A minibinder against a halobacterial universal stress protein

Our starting design is a 69-residue minibinder that lays its first and third helices against a largely helical surface of its target, a nucleotide-binding universal stress protein of the UspA family from Halobacteria. All the structures and binding outcomes here are computed, and none is measured.

The target sequence: MDRPLVVTDPSDRAPELIQEAGELAADADVPLHVLTVVSDEEFQNDAEVIDSIADVEGGSYNTTAEEYAESVANSAITDLLSNLDIETEAIGRAVEGDSERADTILSVAEDNDCDYIFLVGQRRRPTGKAVFGDTAQRVILNSDQYVVTLTE

The starting binder: SMTYEEKVKKLIEKLKEFKEELEEAERNGTKVPKSIPDEVLEALEEMDSKNLKRVIRVRVTAIFRKNQQ

In silico complex, binder last:
Amino acid sequence: MDRPLVVTDPSDRAPELIQEAGELAADADVPLHVLTVVSDEEFQNDAEVIDSIADVEGGSYNTTAEEYAESVANSAITDLLSNLDIETEAIGRAVEGDSERADTILSVAEDNDCDYIFLVGQRRRPTGKAVFGDTAQRVILNSDQYVVTLTE
Amino acid sequence: SMTYEEKVKKLIEKLKEFKEELEEAERNGTKVPKSIPDEVLEALEEMDSKNLKRVIRVRVTAIFRKNQQ
């Protein structure tokens, strides 16, 4: 493991995955890239609240979707990885819709020469079968990297 | 249950109250609160976006630590 990438998302098991990726990166003595991808819709919903909070703080924000995504990644690093002695790099990306998430993840992994991709991708159906979400399935099928995933 | 707009309004109200408390402590040279008020944390936990909750929690914590110096 030389250049791991972990993808944040709002799933309940994302904190466990991010912490595990951080522990493995620390054991390997390598930096961890932390990627957040947001859609335009997610950004628009969250940006209204962020702008309202900025008014309370006595400032104004003109945050882009990509800057917001990077701040989410930085916040995950601060909240989940600050107890580890590792180097981290926060990466934010914005997409118009969910269909672009997988290609964006793959492009970031390629651009940073990543050898591992960590993402939450499996869900259990009521039958007990694990199935991949659309983004995870596309990443697995199209990546040249090792893909590490957790079942949600 | 609360609507999205009601949750946002509650969070903003609690953040304004907390900011005023910090500013009053600075003006008067009195003690800064020992921890982030439970009302702020409760309002934050009610937000629907996990990304937003994490970002705001980290920002609020950073502001609080800065005022404790």

From the binder's first helix, Val8, Ile12, Leu15 and Lys19 follow a target helix along Val49, Ser52, Ile53 and Val56. The third helix meets that same stretch and also reaches the target's Val72, Ser75, Ala76 and Asp79. Each round edits the best binder so far, which we call the parent sequence.

1. We begin in the third helix with arginine 54 to leucine. The arginine rests against the target's Ser75, Ala76 and Asp79, forming a salt bridge with the last. The variant is predicted to bind more tightly and becomes the parent sequence. Leucine touches the same residues without the bridge, suggesting that compact nonpolar packing matters more here than charge.

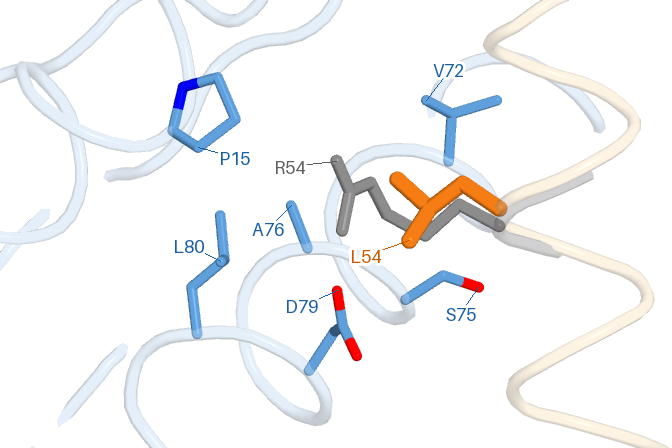
Arginine 54 to leucine, with the old side chain in gray, the new in orange, and target residues including Ser75, Ala76 and Asp79 in blue. Only one of the repeated predictions is pictured each time, with dashes for its possible hydrogen bonds; the description keeps to bonds found in a majority of the models.

2. In the first helix, we change valine 8 to lysine, where the valine touches target Val49. The modelled interaction gets stronger, and the edit carries forward. Lysine keeps that contact, pairs with target Glu48 and hydrogen-bonds to the backbone of target Asn45. Its hydrocarbon stem and charged tip probably suit this border between nonpolar and acidic surface.

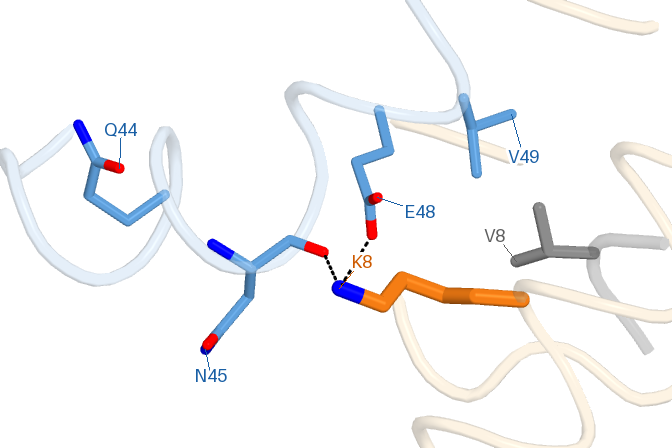
Valine 8 to lysine, beside target Asn45, Glu48 and Val49.

3. This round combines isoleucine 12 to serine with valine 58 to isoleucine. Ile12 lies against target Glu48, Val49 and Ser52, and Val58 against target Ser75 and Thr78. The pair is computed to be strongly unfavorable. No reliable bound arrangement emerges, so lost nonpolar packing at 12 and crowding at 58 both remain possible causes.

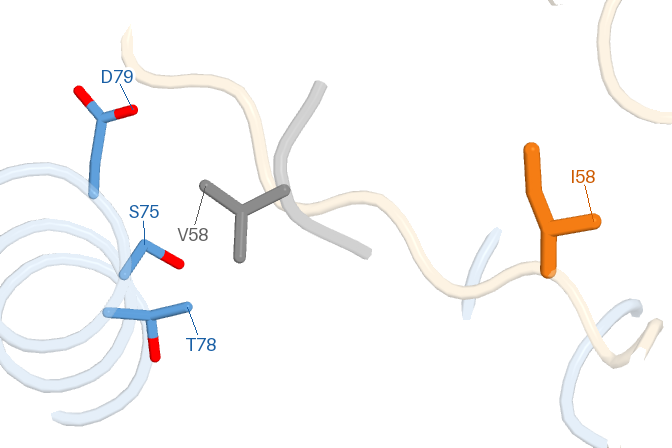
Valine 58 to isoleucine, overlaid on the parent's pose near target Ser75, Thr78 and Asp79.

4. Now take arginine 59 to leucine, in the third helix. The arginine leans on target Ile53, forms a salt bridge with Glu57 and hydrogen-bonds to Ser71. This variant is predicted to bind far more weakly, and its placement is uncertain. Leucine can make neither polar interaction, which may account for the loss.

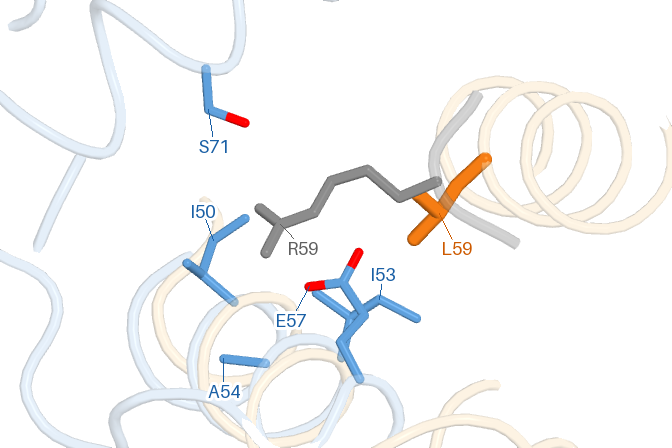
Arginine 59 to leucine, overlaid on the parent's pose near target Ile53, Glu57 and Ser71.

5. Next come leucine 15 to isoleucine and lysine 19 to tyrosine. Leu15 only grazes target Val49, Ser52, Ile53 and Val56, while Lys19 touches target Val56 and pairs with Asp55. Predicted binding is about unchanged, so the parent sequence stays. Ile15 settles against target Ile53, and Tyr19 meets target Val56 and hydrogen-bonds to Glu57. These gains may offset the lost salt bridge and some lost packing elsewhere.

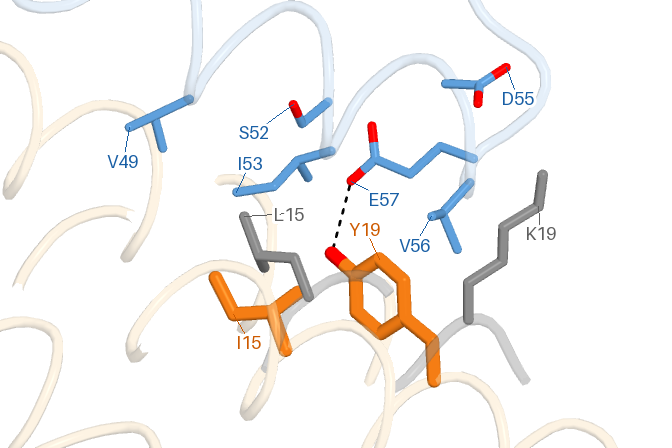
Leucine 15 to isoleucine and lysine 19 to tyrosine, with target Ile53, Asp55, Val56 and Glu57.

6. We pair isoleucine 12 to alanine with leucine 22 to glutamate, both in the first helix. Ile12 covers target Glu48, Val49 and Ser52, whereas Leu22 just brushes target Val56. The modelled interaction gets much weaker, with no dependable pose. As in round 3, a small residue at 12 plausibly removes needed packing, though the accompanying edit could also be responsible.

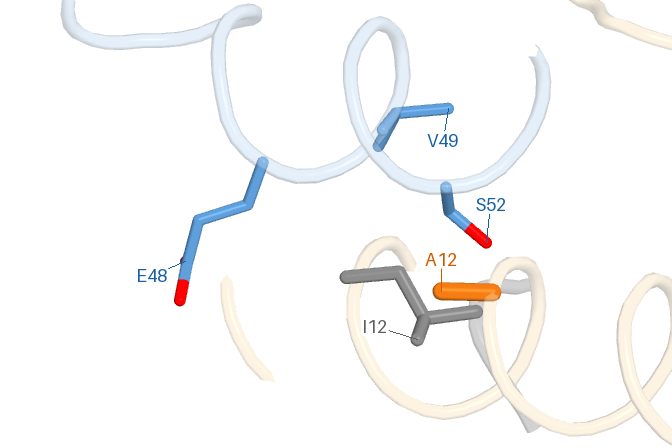
Isoleucine 12 to alanine, superimposed on the parent's pose beside target Glu48, Val49 and Ser52.

7. Here the edits are glutamate 5 to proline and lysine 8 to leucine. Glu5 sits near the like-charged target Glu48, and Lys8 engages target Asn45, Glu48 and Val49. Together they are computed to be highly unfavorable. Pro5 makes no consistent contact, and Leu8 retains only target Val49. Losing lysine's polar interactions may be costly, and proline may also disturb the first helix.

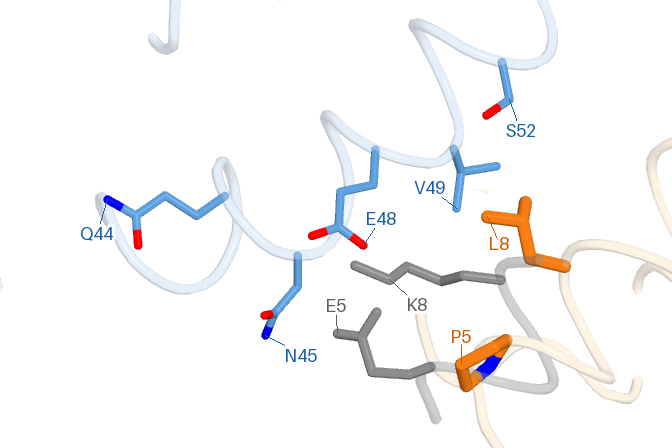
Glutamate 5 to proline and lysine 8 to leucine, near target Asn45, Glu48 and Val49.

8. What about lysine 8 to tyrosine, alone? The lysine bonds to the target's Asn45 backbone, pairs with Glu48 and touches Val49. The variant is predicted to bind much more weakly. Tyrosine lies against target Glu48 and Val49 but makes neither polar link, so added bulk apparently cannot replace a flexible, positively charged side chain.

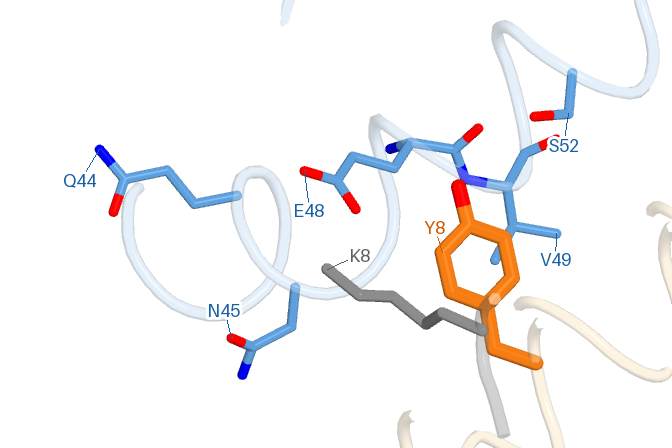
Lysine 8 to tyrosine, beside target Asn45, Glu48 and Val49.

9. Back in the third helix, we try isoleucine 56 to phenylalanine, where the isoleucine contacts target Val49 and Ile53. The modelled interaction gets weaker. The ring keeps only Ile53, and other contacts slip, including the salt bridge from binder Arg57 to target Asp79. An aromatic ring probably fits this patch less well than a branched chain.

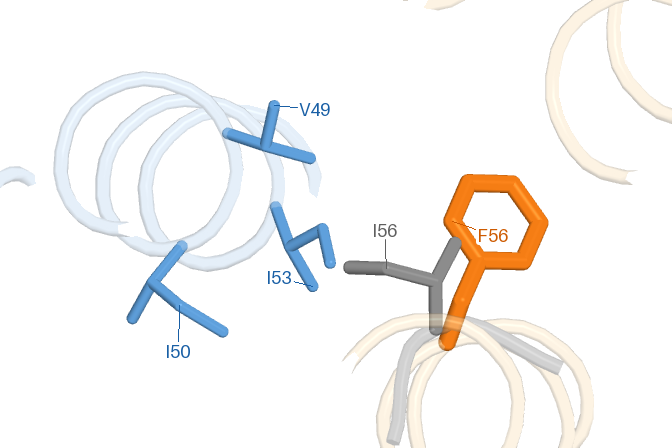
Isoleucine 56 to phenylalanine, with target Val49, Ile50 and Ile53.

10. Consider isoleucine 12 to valine, at the position facing target Glu48, Val49 and Ser52. The edit is computed to be roughly neutral and is not kept. Valine reaches the same residues, so a smaller branched side chain seems sufficient. Binder Lys8 loses its salt bridge to target Glu48, which suggests that this contact alone is not decisive.

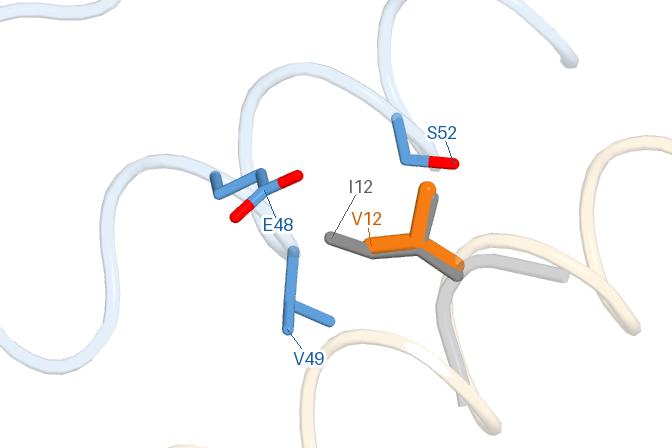
Isoleucine 12 to valine, facing target Glu48, Val49 and Ser52.

11. One helical turn along, we change leucine 15 to methionine. The leucine makes only glancing contact with target Val49, Ser52, Ile53 and Val56. The modelled interaction gets far weaker. Methionine actually sits more fully against target Ser52, Ile53 and Val56, while binder Lys8 loses its bond to target Asn45 and binder Leu52 leaves target Ile50. These contacts do not readily explain so large a drop.

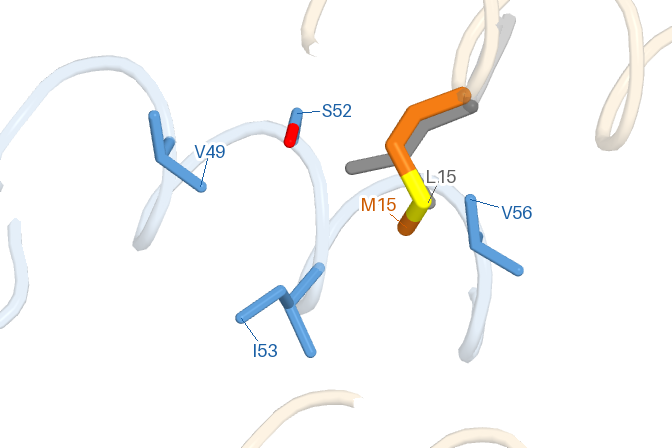
Leucine 15 to methionine, among target Val49, Ser52, Ile53 and Val56.

12. This round joins serine 49 to alanine with leucine 52 to methionine. Binder Ser49, in the loop before the third helix, hydrogen-bonds to target Asp46. Binder Leu52 nestles against target Asp46, Val49 and Ile50, its backbone bonding to Tyr68. The variant is predicted to bind far more weakly and cannot be placed reliably. Alanine lacks the bonding hydroxyl and methionine may fit poorly, but we cannot separate their effects.

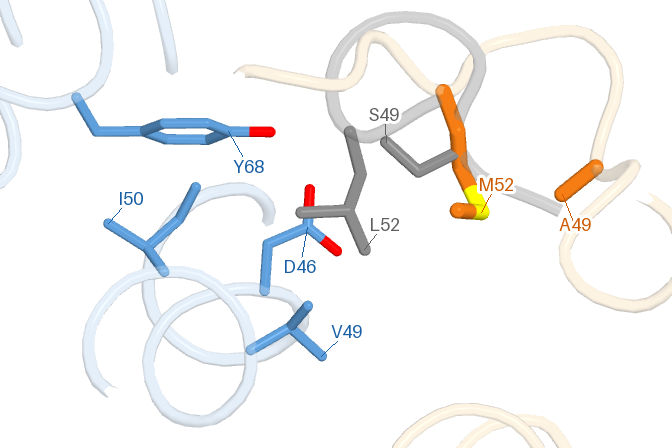
Serine 49 to alanine and leucine 52 to methionine, overlaid on the parent's pose near target Asp46, Val49, Ile50 and Tyr68.

13. Now we make lysine 19 to arginine and leucine 54 to tryptophan. Lys19 meets target Asp55 and Val56, and Leu54 meets target Ser75, Ala76 and Asp79. The combination is computed to be very unfavorable. Arginine preserves the Asp55 salt bridge, but tryptophan reaches target Thr8, Ile18, Val72 and Leu80, and the binder shifts. The large ring is the likelier cause, though it is not tested alone.

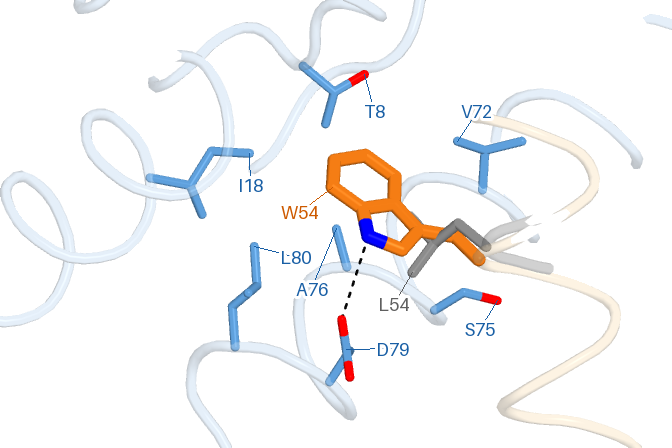
Leucine 54 to tryptophan, with target Thr8, Ile18, Val72, Ala76, Asp79 and Leu80.

14. The next edit is arginine 57 to lysine, where the arginine forms a salt bridge from the third helix to target Asp79. Predicted binding hardly moves, and the parent sequence stands. Lysine scarcely reaches Asp79, so a close pairing here seems to add little.

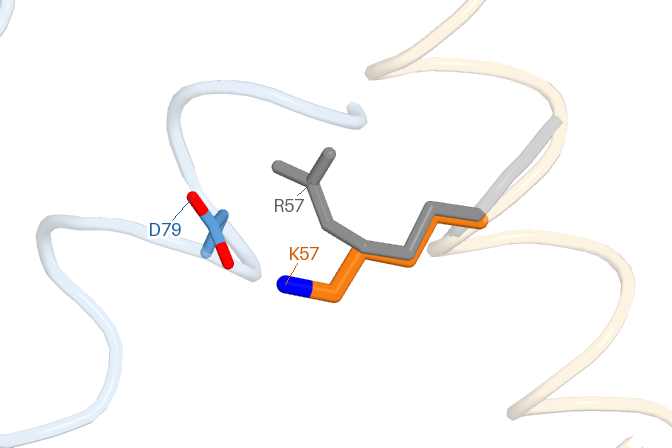
Arginine 57 to lysine, near target Asp79.

15. We combine leucine 11 to phenylalanine with arginine 59 to valine. Leu11 touches target Val49 from the first helix, and Arg59 engages target Ile53, Glu57 and Ser71. The modelled interaction gets much weaker, leaving no trustworthy pose. Given round 4, removing the arginine could be enough to explain this, and the effect of phenylalanine stays unknown.

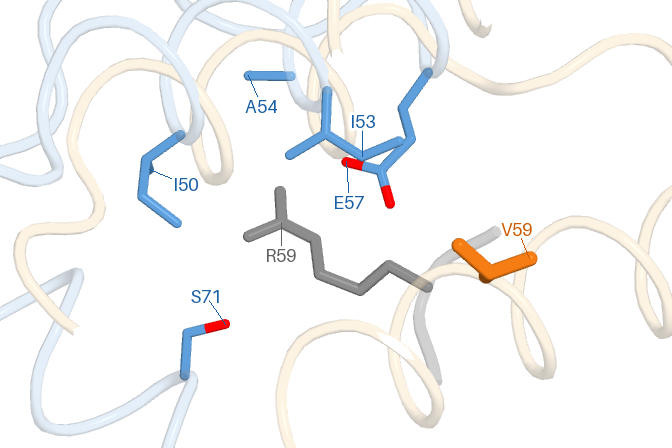
Arginine 59 to valine, superimposed on the parent's pose beside target Ile53, Glu57 and Ser71.

16. Next come isoleucine 12 to leucine and leucine 15 to isoleucine. Ile12 rests on target Glu48, Val49 and Ser52, while Leu15 skims target Val49, Ser52, Ile53 and Val56. The variant is predicted to bind far more tightly and becomes the parent sequence. Leu12 holds target Glu48 and Val49, and Ile15 now sits against target Ser52 and Ile53. The two may share this surface more comfortably, but neither edit is isolated, so the credit goes to the pair.

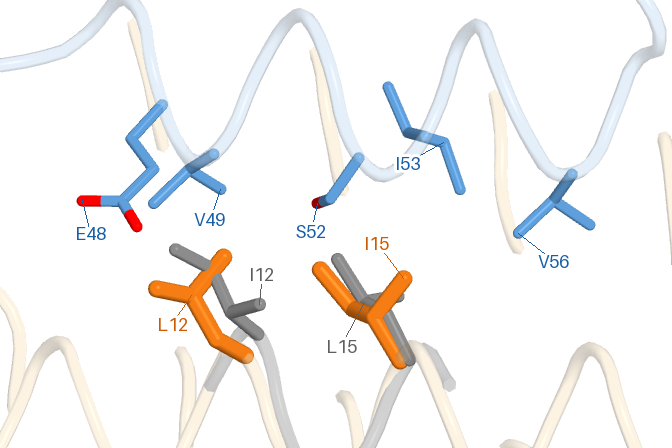
Isoleucine 12 to leucine and leucine 15 to isoleucine, along target Glu48, Val49, Ser52 and Ile53.

17. Late in the third helix, we try isoleucine 63 to phenylalanine. The isoleucine contacts target Ile53, Val56 and Glu57. The edit is computed to be strongly unfavorable. Phenylalanine keeps only Glu57, and binder Arg59 also loses target Ile53, suggesting that the ring cannot follow this nonpolar surface.

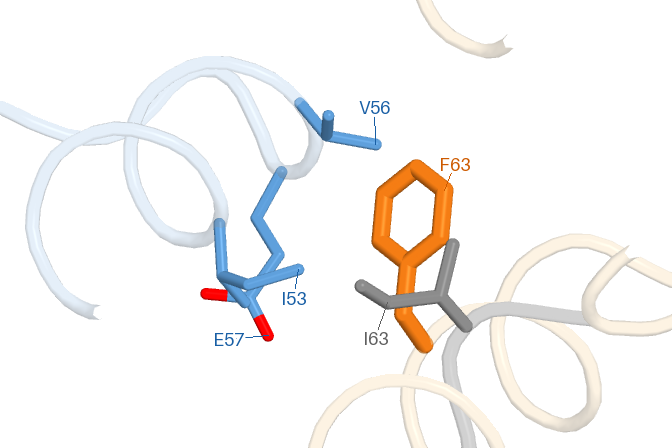
Isoleucine 63 to phenylalanine, beside target Ile53, Val56 and Glu57.

18. In the first helix, we change tyrosine 4 to lysine and leucine 11 to lysine. Tyr4 hydrogen-bonds to the backbone of target Asn45, and Leu11 touches target Val49. This variant is predicted to bind much more weakly, with no clear placement. Losing the hydrogen bond or putting charge against nonpolar surface could each contribute.

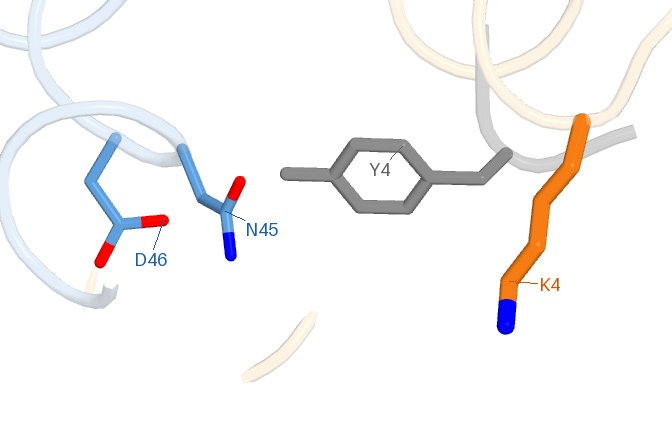
Tyrosine 4 to lysine, overlaid on the parent's pose near target Asn45 and Asp46.

19. Now take isoleucine 63 to valine, again where isoleucine meets target Ile53, Val56 and Glu57. The modelled interaction gets far weaker. Valine, like phenylalanine, retains only Glu57. Since both a smaller and a larger residue lose the nonpolar contacts, this position appears sensitive to reach and shape.

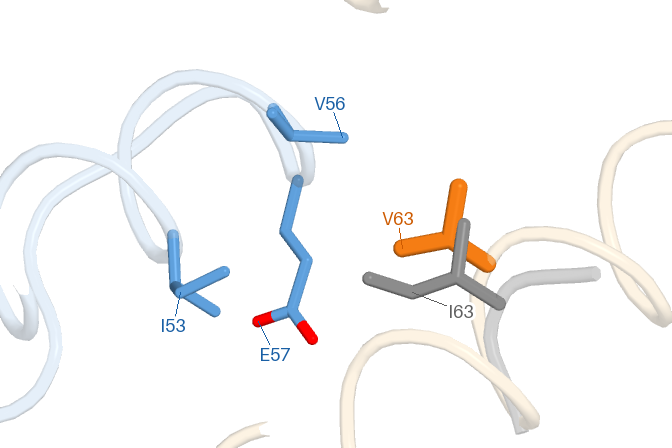
Isoleucine 63 to valine, beside target Ile53, Val56 and Glu57.

The best design is the one from round 16, carrying valine 8 to lysine, isoleucine 12 to leucine, leucine 15 to isoleucine and arginine 54 to leucine. Its interface is modelled with confidence, and it is predicted to bind far more tightly than the starting design.

Its sequence: SMTYEEKKKKLLEKIKEFKEELEEAERNGTKVPKSIPDEVLEALEEMDSKNLKLVIRVRVTAIFRKNQQ

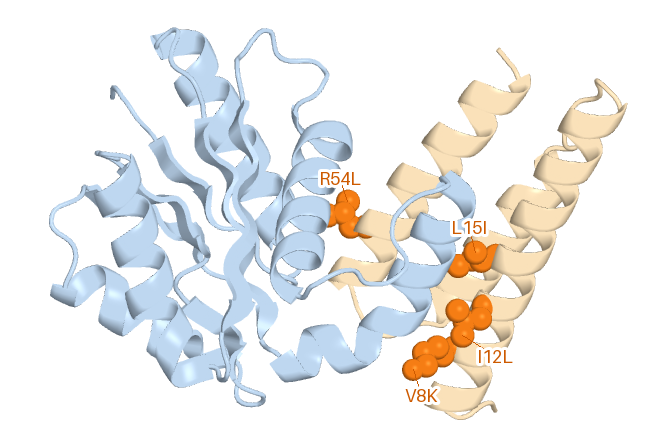
The whole final complex, with the target in pale blue, the binder in pale orange and side chains that differ from the start as orange spheres.

So what does this target want? The predictions favor branched nonpolar side chains along its Val49, Ile53 and Val56, supplied by binder Leu12 and Ile15 together, Ile56 and Ile63. They also favor binder Leu54 against target Ala76. Around that packing, they favor positive charge at particular sites: binder Lys8 beside target Glu48, and binder Arg59 beside target Glu57. Binder Tyr4, Leu11, Ser49 and Leu52 look worth keeping, although that evidence comes only from paired edits. The predictions argue against aromatic rings at binder positions 8, 56 and 63, methionine at 15, valine at 63 and nonpolar replacements for Arg59, and, less certainly, against tryptophan at 54 or very small residues at 12.